# Minibinder design against a pilus biosynthesis protein domain

The target is the toxin co-regulated pilus biosynthesis protein Q C-terminal domain-containing protein from Janthinobacterium sp. PC23-8.

Target sequence: MPVSFNLEEDARFETSLESLHKSQAVKVINTLQQIQQAAFLWDDFARNFKWQALSITGSDTYPGANALYGFQIVIDDIGTQMEVIGYTYNEQVIVCSIARPA

Starting binder: MIDLEEFLRENKGFAVNLLTIGYKFPKNIPESVKEKARKIEEMSDEEAVELAIELLESDTAYDFFERMARRRLRRRQ

Computed backbone of the complex, before any changes:
């Protein structure tokens, strides 16, 4: 199955989006939609976006997941990067946070 | 029990983000509604809120906005 995102399941994503400027929030959502439309297989997704396990265990920062994963996206033509944090459930990535990279 | 129209007007960023999610990830938004949301990126916050309110006429959009609004209210406590 190709990679798809669920932006509705985890309320923390919505809270995270509200901390961004409107223009950035819209661009984040557009970028995720474009990645989903590209229909990456999971191995290709992991390779192209470096979908990697984080050191965070499930209940410390993001309750409801045993392991969290992250990847980076570029949201605009000037190269603004955001880190997408989420977990896999029902063959989707459940997105739970958007942050600027450290 | 939620006045969704009033809630969206009082929480414009929330409304814009939900409209964007619903339009870009359309399984919760029917095709006729997607046509109206096509230009969300060109809208002001006020215009996007008015579109979200107009879209409440659709049962699918109404259910989506109501579900998300109720969840937000529970978390705000």
């Amino acid at each position: 199955m190709p990679v798809s995102f669920n932006l509705e399941e985890d309320a923390r994503f919505e809270t995270s989006l509200e901390s961004l400027h409107k223009s950035q929030a819209v661009k984040v959502i557009n970028t995720l939609q474009q990645i989903q439309q590209a229909a990456f297989l999971w191995d290709d997704f992991a390779r192209n976006f470096k979908w990697q396990a984080l050191s965070i265990t499930g209940s410390d920062t993001y309750p409801g997941a045993n392991a969290l994963y992250g990847f980076q996206i570029v949201i605009d033509d000037i190269g603004t990067q955001m880190e997408v944090i989420g977990y896999t459930y029902n063959e989707q990535v459940i997105v739970c946070s958007i942050a600027r990279p450290a | 029990m939620i006045d969704l129209e009033e809630f969206l007007r009082e929480n414009k960023g929330f409304a814009v983000n939900l409209l964007t999610i619903g339009y870009k990830f359309p399984k919760n938004i029917p095709e006729s509604v997607k046509e109206k949301a096509r230009k969300i990126e060109e809208m002001s916050d006020e215009e996007a809120v008015e579109l979200a309110i107009e879209l409440l006429e659709s049962d699918t959009a109404y259910d989506f906005f109501e579900r998300m609004a109720r969840r937000r209210l529970r978390r705000r406590q």

All structures and binding effects here are predictions from computer models, not measurements.

## Helix 2 and outlying positions

Does swapping G to R at binder position 13 make a stronger or a weaker candidate? Stronger, the prediction says. Glycine has no lasting contact, whereas R13 hydrogen-bonds to the backbone of target L17 and L20 and rests against target K22. Arginine's reach and hydrogen-bond donors probably suit these backbone oxygens. This variant becomes the incumbent, the best design so far, on which the next round builds.

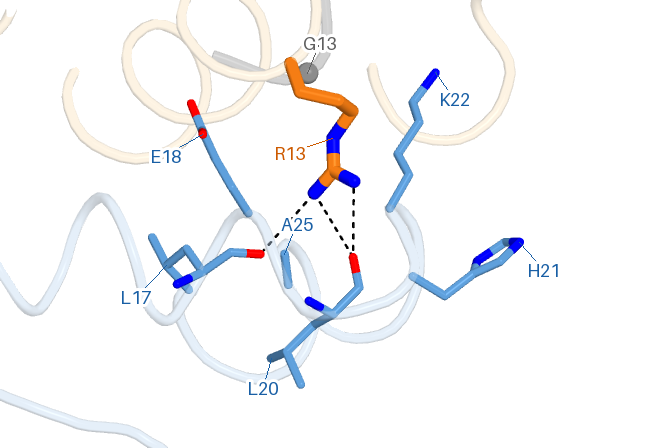
G to R at position 13 near target L17, L20 and K22, with the old residue gray, the new one orange and target residues blue. Here and below, any dashes link polar atoms that lie close in one sampled model; the description keeps to bonds found in a majority of the models.

What happens to binding with T to I at position 20? It is predicted to stay put. Isoleucine keeps threonine's contacts with target V26 and I29 and adds A25, while binder I21 reaches target F13 and L17. The chemistry suits this nonpolar patch, but extra contacts bring no clear gain, and the incumbent stays.

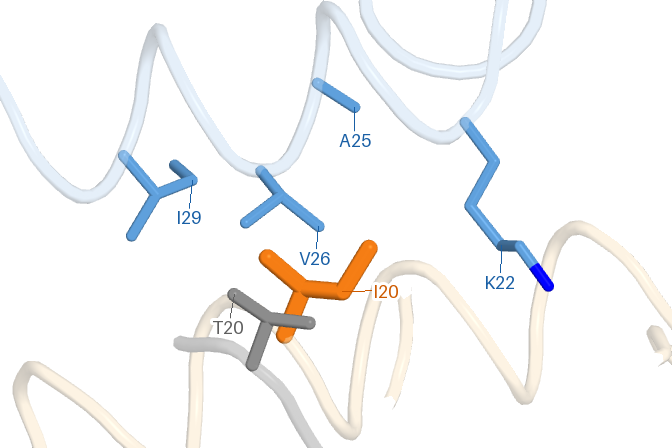
T to I at position 20, beside target A25, V26 and I29.

Is binding increased, decreased or unchanged by E to K at position 6? Essentially unchanged, in the model. Neither residue in helix 1 holds on to the target, which may be why reversing the charge matters little. The swap is not kept.

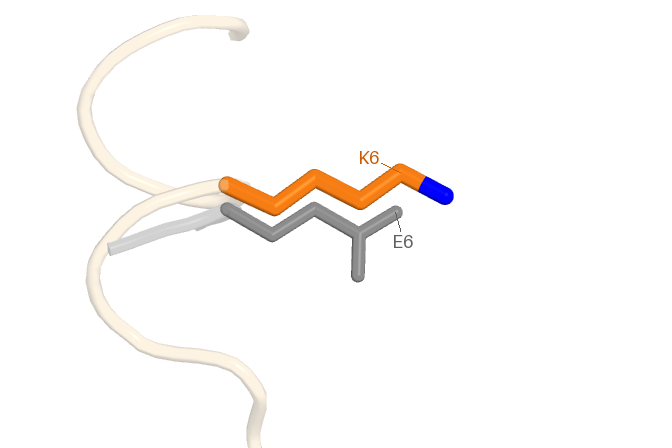
E to K at position 6, with no target residue close enough to draw.

Would A to G at position 15, N to V at 17 and T to I at 20 make a stronger or a weaker candidate? Stronger, by prediction. Binder N17 touches only target L17, but V17 also meets E14 and E18, plausibly fitting their nonpolar stems. I20 again adds target A25, and position 15 makes no steady contact. Binder R13 now bonds to the backbone of target E18 and leaves K22.

The swap at 20 was neutral alone, so the gain presumably involves the others, though neither is isolated. All three enter the incumbent.

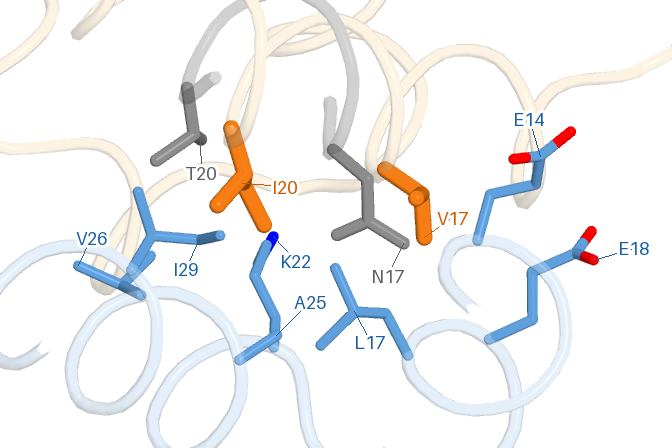
N to V at position 17 and T to I at 20, with target E14, L17, E18, A25, V26 and I29.

What happens with E to K at position 6, S to N at 58 and F to I at 65? Predicted binding decreases. None of these positions grips the target before or after. Elsewhere, new hydrogen bonds form, but binder F14 loses target E18 and binder I40 loses target V26. The swap at 6 was harmless earlier, so the others may disturb the binder's fold. The incumbent stands.

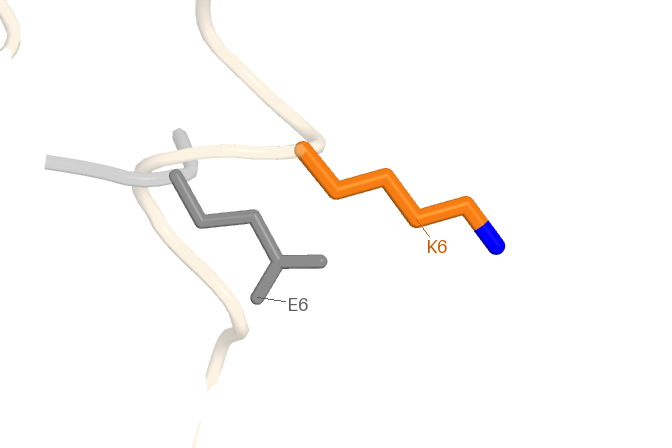
E to K at position 6, too far from the target for its residues to appear.

## Around the target's acidic stretch

How would you classify S to Q at position 44, F to Q at 64 and R to I at 71? Predicted binding is sharply decreased, and the model cannot place the binder reliably. In the incumbent, S44 only grazes target K22, and F64 lies against target E8. R71 hydrogen-bonds to the backbone of target E8 and E9, touches A11 and forms a salt bridge with E14. Isoleucine cannot supply those polar bonds, making it a likely but unproven culprit. All three are discarded.

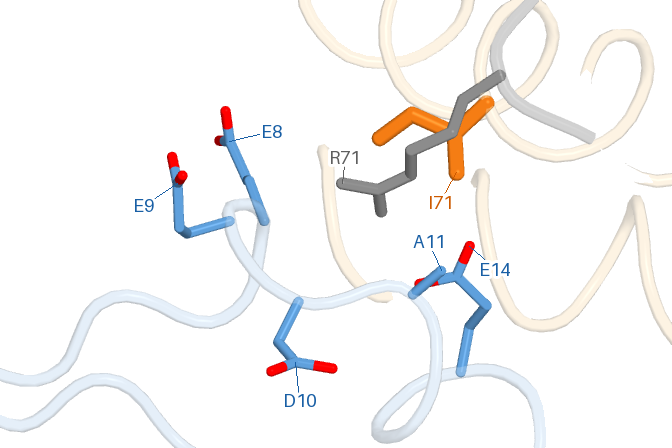
R to I at position 71, overlaid on the earlier complex near target E8, E9, A11 and E14.

Is a variant with V to W at position 17, M to L at 43 and R to Y at 75 stronger or weaker? Far weaker, the model suggests, with no dependable bound arrangement. Bulky tryptophan may not fit where valine nestles against target E14, L17 and E18. Binder M43 bonds to target K22 through its backbone, which leucine could also do, and binder R75 touches target A11. The blame cannot be divided, and the incumbent remains.

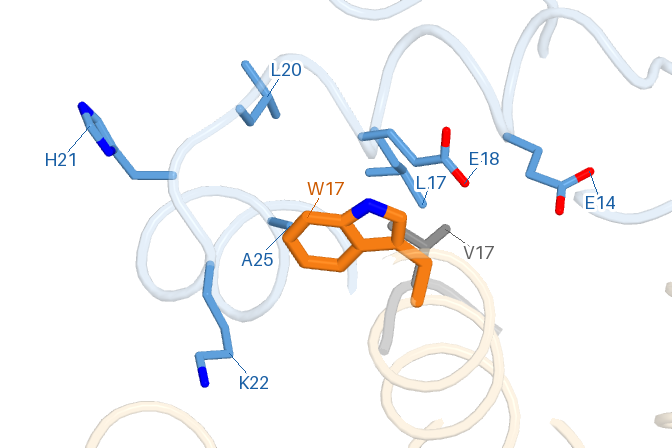
V to W at position 17, beside target E14, L17 and E18.

What does R to N at position 72 do to binding? It is expected to decrease. R72 forms a salt bridge with target E18, while the shorter, neutral asparagine finds no steady partner. Binder F14 also loses its contact with that glutamate. The missing charge pair is the likely cost, and arginine stays.

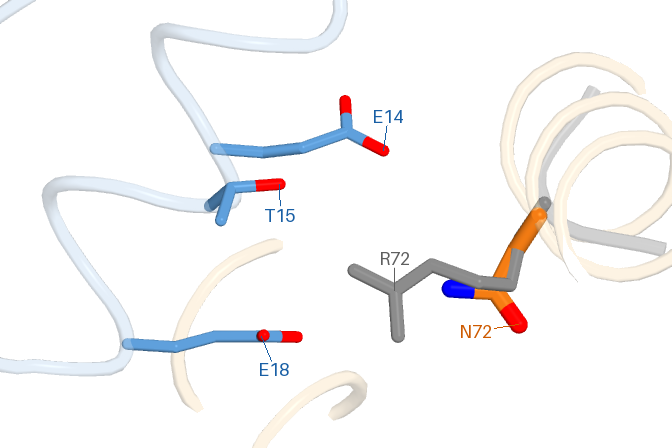
R to N at position 72, near target E14, T15 and E18.

Do R to L at position 13, F to M at 14 and E to Q at 41 leave binding increased, decreased or unchanged? Greatly decreased, by prediction, with the binder's placement left uncertain. Leucine's side chain cannot reproduce R13's hydrogen bonds to the backbone of target E18 and L20. Methionine removes the ring lying against target E14 and E18, and glutamine removes a charge beside target S23 and V26. Any of these could contribute, and none is kept.

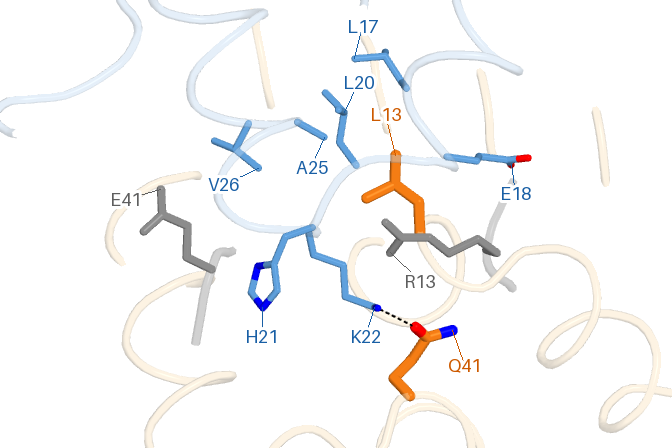
R to L at position 13 and E to Q at 41, with target E18, L20, K22 and V26.

## The loop after helix 2, helix 3 and beyond

Would P to V at position 26, E to G at 57 and D to E at 59 give a stronger or a weaker candidate? Stronger, according to the model. None of these residues, old or new, steadily touches the target, yet binder F25 gains contacts with target I29, L32 and Q33. Replacing the neighboring proline might let that ring settle better, but no swap is tested alone. The trio becomes part of the incumbent.

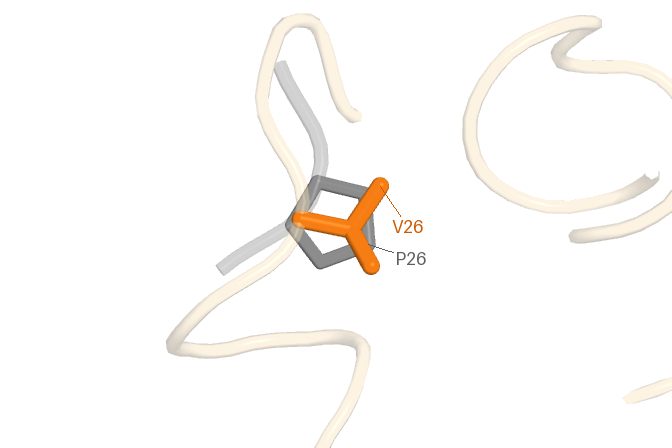
P to V at position 26, with no target residue within drawing range.

Suppose V to I at position 33, E to D at 42 and T to N at 60 are introduced: what happens? Predicted binding holds about level. These are fairly mild changes at positions with no lasting target contact before or after. The incumbent is retained.

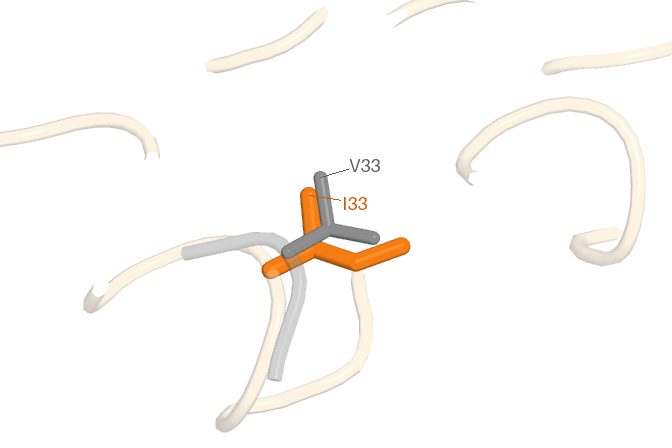
V to I at position 33, with no target residue nearby to show.

How would you classify V to D at position 26? Computed binding is greatly decreased. Neither residue contacts the target steadily, but binder F25 loses target I29 and L32, and binder K24 loses a hydrogen bond to target Q33. A new backbone bond from binder F14 to target E18 does not compensate. Unlike proline and valine, aspartate is charged, and it may unsettle the loop that positions F25. Valine stays.

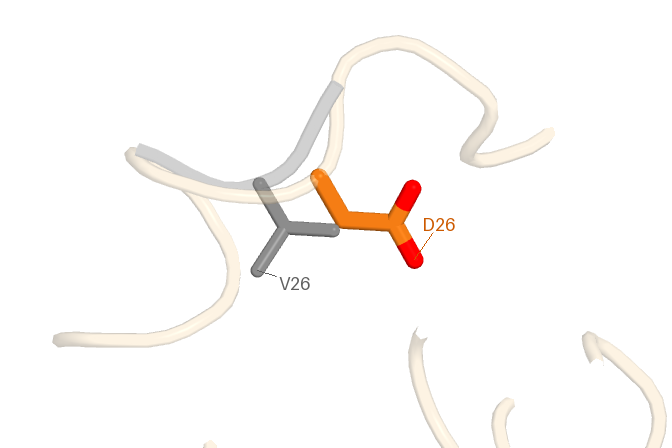
V to D at position 26, with no target residue close enough to include.

Does E to M at position 41 make a stronger or a weaker candidate? Much weaker in the prediction, which finds no trustworthy way to seat the binder. In the incumbent, E41 touches target S23 and V26 and forms a salt bridge with K27. Methionine offers similar length without the charge. The earlier variant with glutamine here also fared badly, consistent with a need for an acid. The swap is dropped.

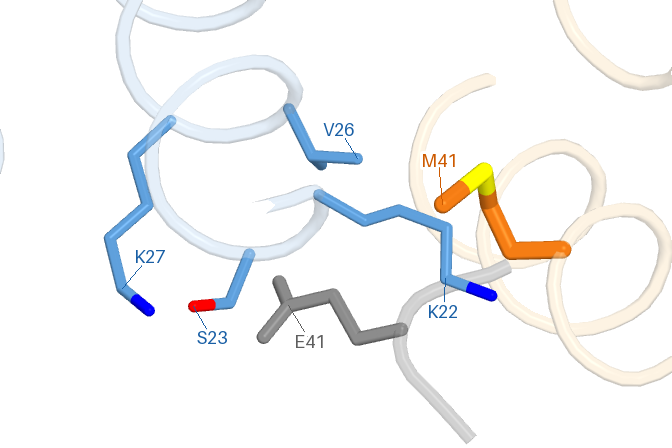
E to M at position 41, overlaid on the earlier complex beside target S23, V26 and K27.

## Target E18 and the binder's periphery

What happens to binding with R to V at position 72? It decreases in the model. Valine loses the salt bridge to target E18 and makes no steady contact, although binder I21 picks up target E14 and I29. Polar asparagine and nonpolar valine both fall short, suggesting that this site needs reach and positive charge. R72 remains.

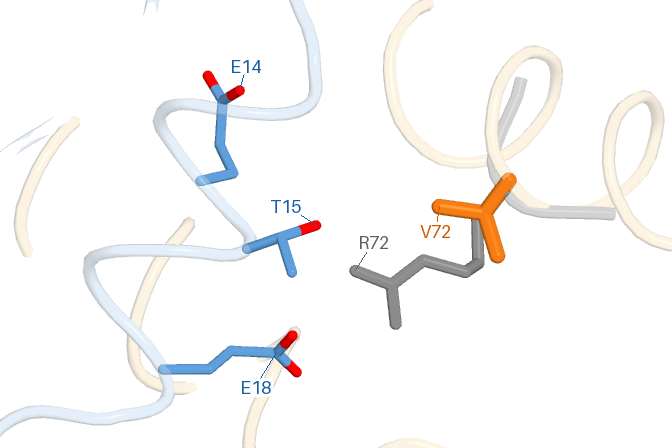
R to V at position 72, with target E14, T15 and E18.

Is binding increased, decreased or unchanged by R to F at position 13, V to T at 17 and Y to F at 23? Decreased, as computed. Binder F13 leans on target E18 but lacks arginine's hydrogen bonds to the target backbone. T17 keeps valine's contacts, position 23 loses a faint brush with target N30, and binder K24 loses a hydrogen bond to target Q33. Losing arginine is a plausible cause, given the first round, but it is not isolated here. The incumbent holds.

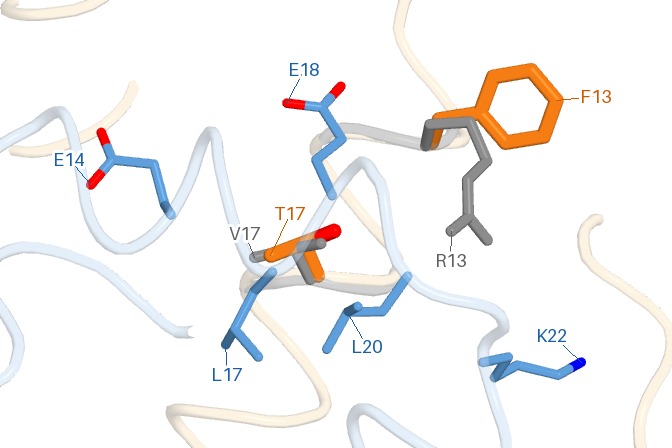
R to F at position 13 and V to T at 17, near target E14, L17, E18 and L20.

Is T to N at position 60, on its own, a stronger or a weaker candidate? Neither; the two are predicted to be about equivalent. Both small polar residues lack steady target contacts, and the result agrees with the earlier round that included this swap. Threonine stays.

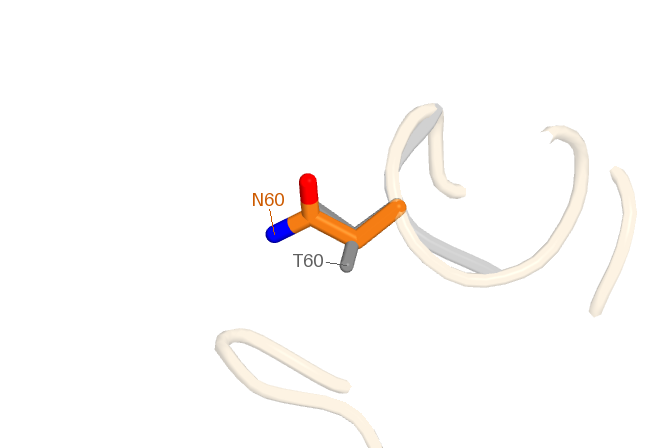
T to N at position 60, with no target residue near enough to draw.

## What the target wants from a binder

The best design carries G to R at position 13, A to G at 15, N to V at 17, T to I at 20, P to V at 26, E to G at 57 and D to E at 59. It is predicted to bind far better than the start, with a confidently modelled interface.

Final binder: MIDLEEFLRENKRFGVVLLIIGYKFVKNIPESVKEKARKIEEMSDEEAVELAIELLGSETAYDFFERMARRRLRRRQ

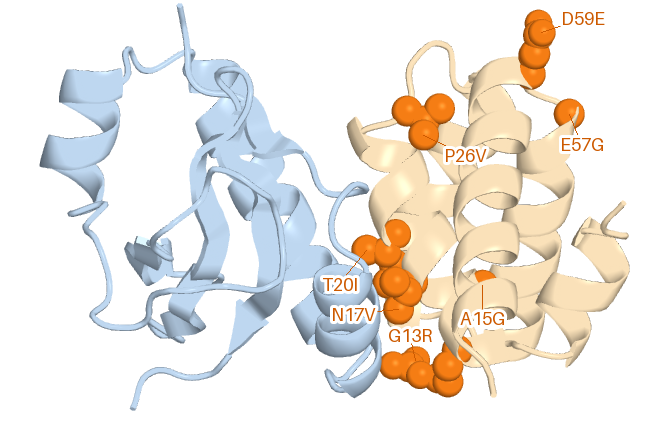
The final complex, with the target pale blue, the binder pale orange and side chains that differ from the start as orange spheres.

The predictions favor a largely nonpolar face on binder helix 2. Compact V17 sits against target E14, L17 and E18, while I20, I21 and F25 cover target L7, F13, A25, V26, I29 and L32. At the edges, binder R13 hydrogen-bonds to the target backbone and binder K24 to target Q33.

Around that face, they favor complementary charges. Binder R67, R71 and R72 pair with target E8, E14 and E18, and binder E41 and D45 with target K27 and K22. Single swaps support the arginines at 13 and 72 and the acid at 41; the other pairings rest on modelled contacts or combined swaps.

The models argue against removing these charges, placing aspartate at binder position 26 and, less certainly, adding bulk at 17. Binder positions 6 and 60 tolerate the swaps tried, but lacking target contact does not make a position safe to change: position 26 appears to matter through its neighbors.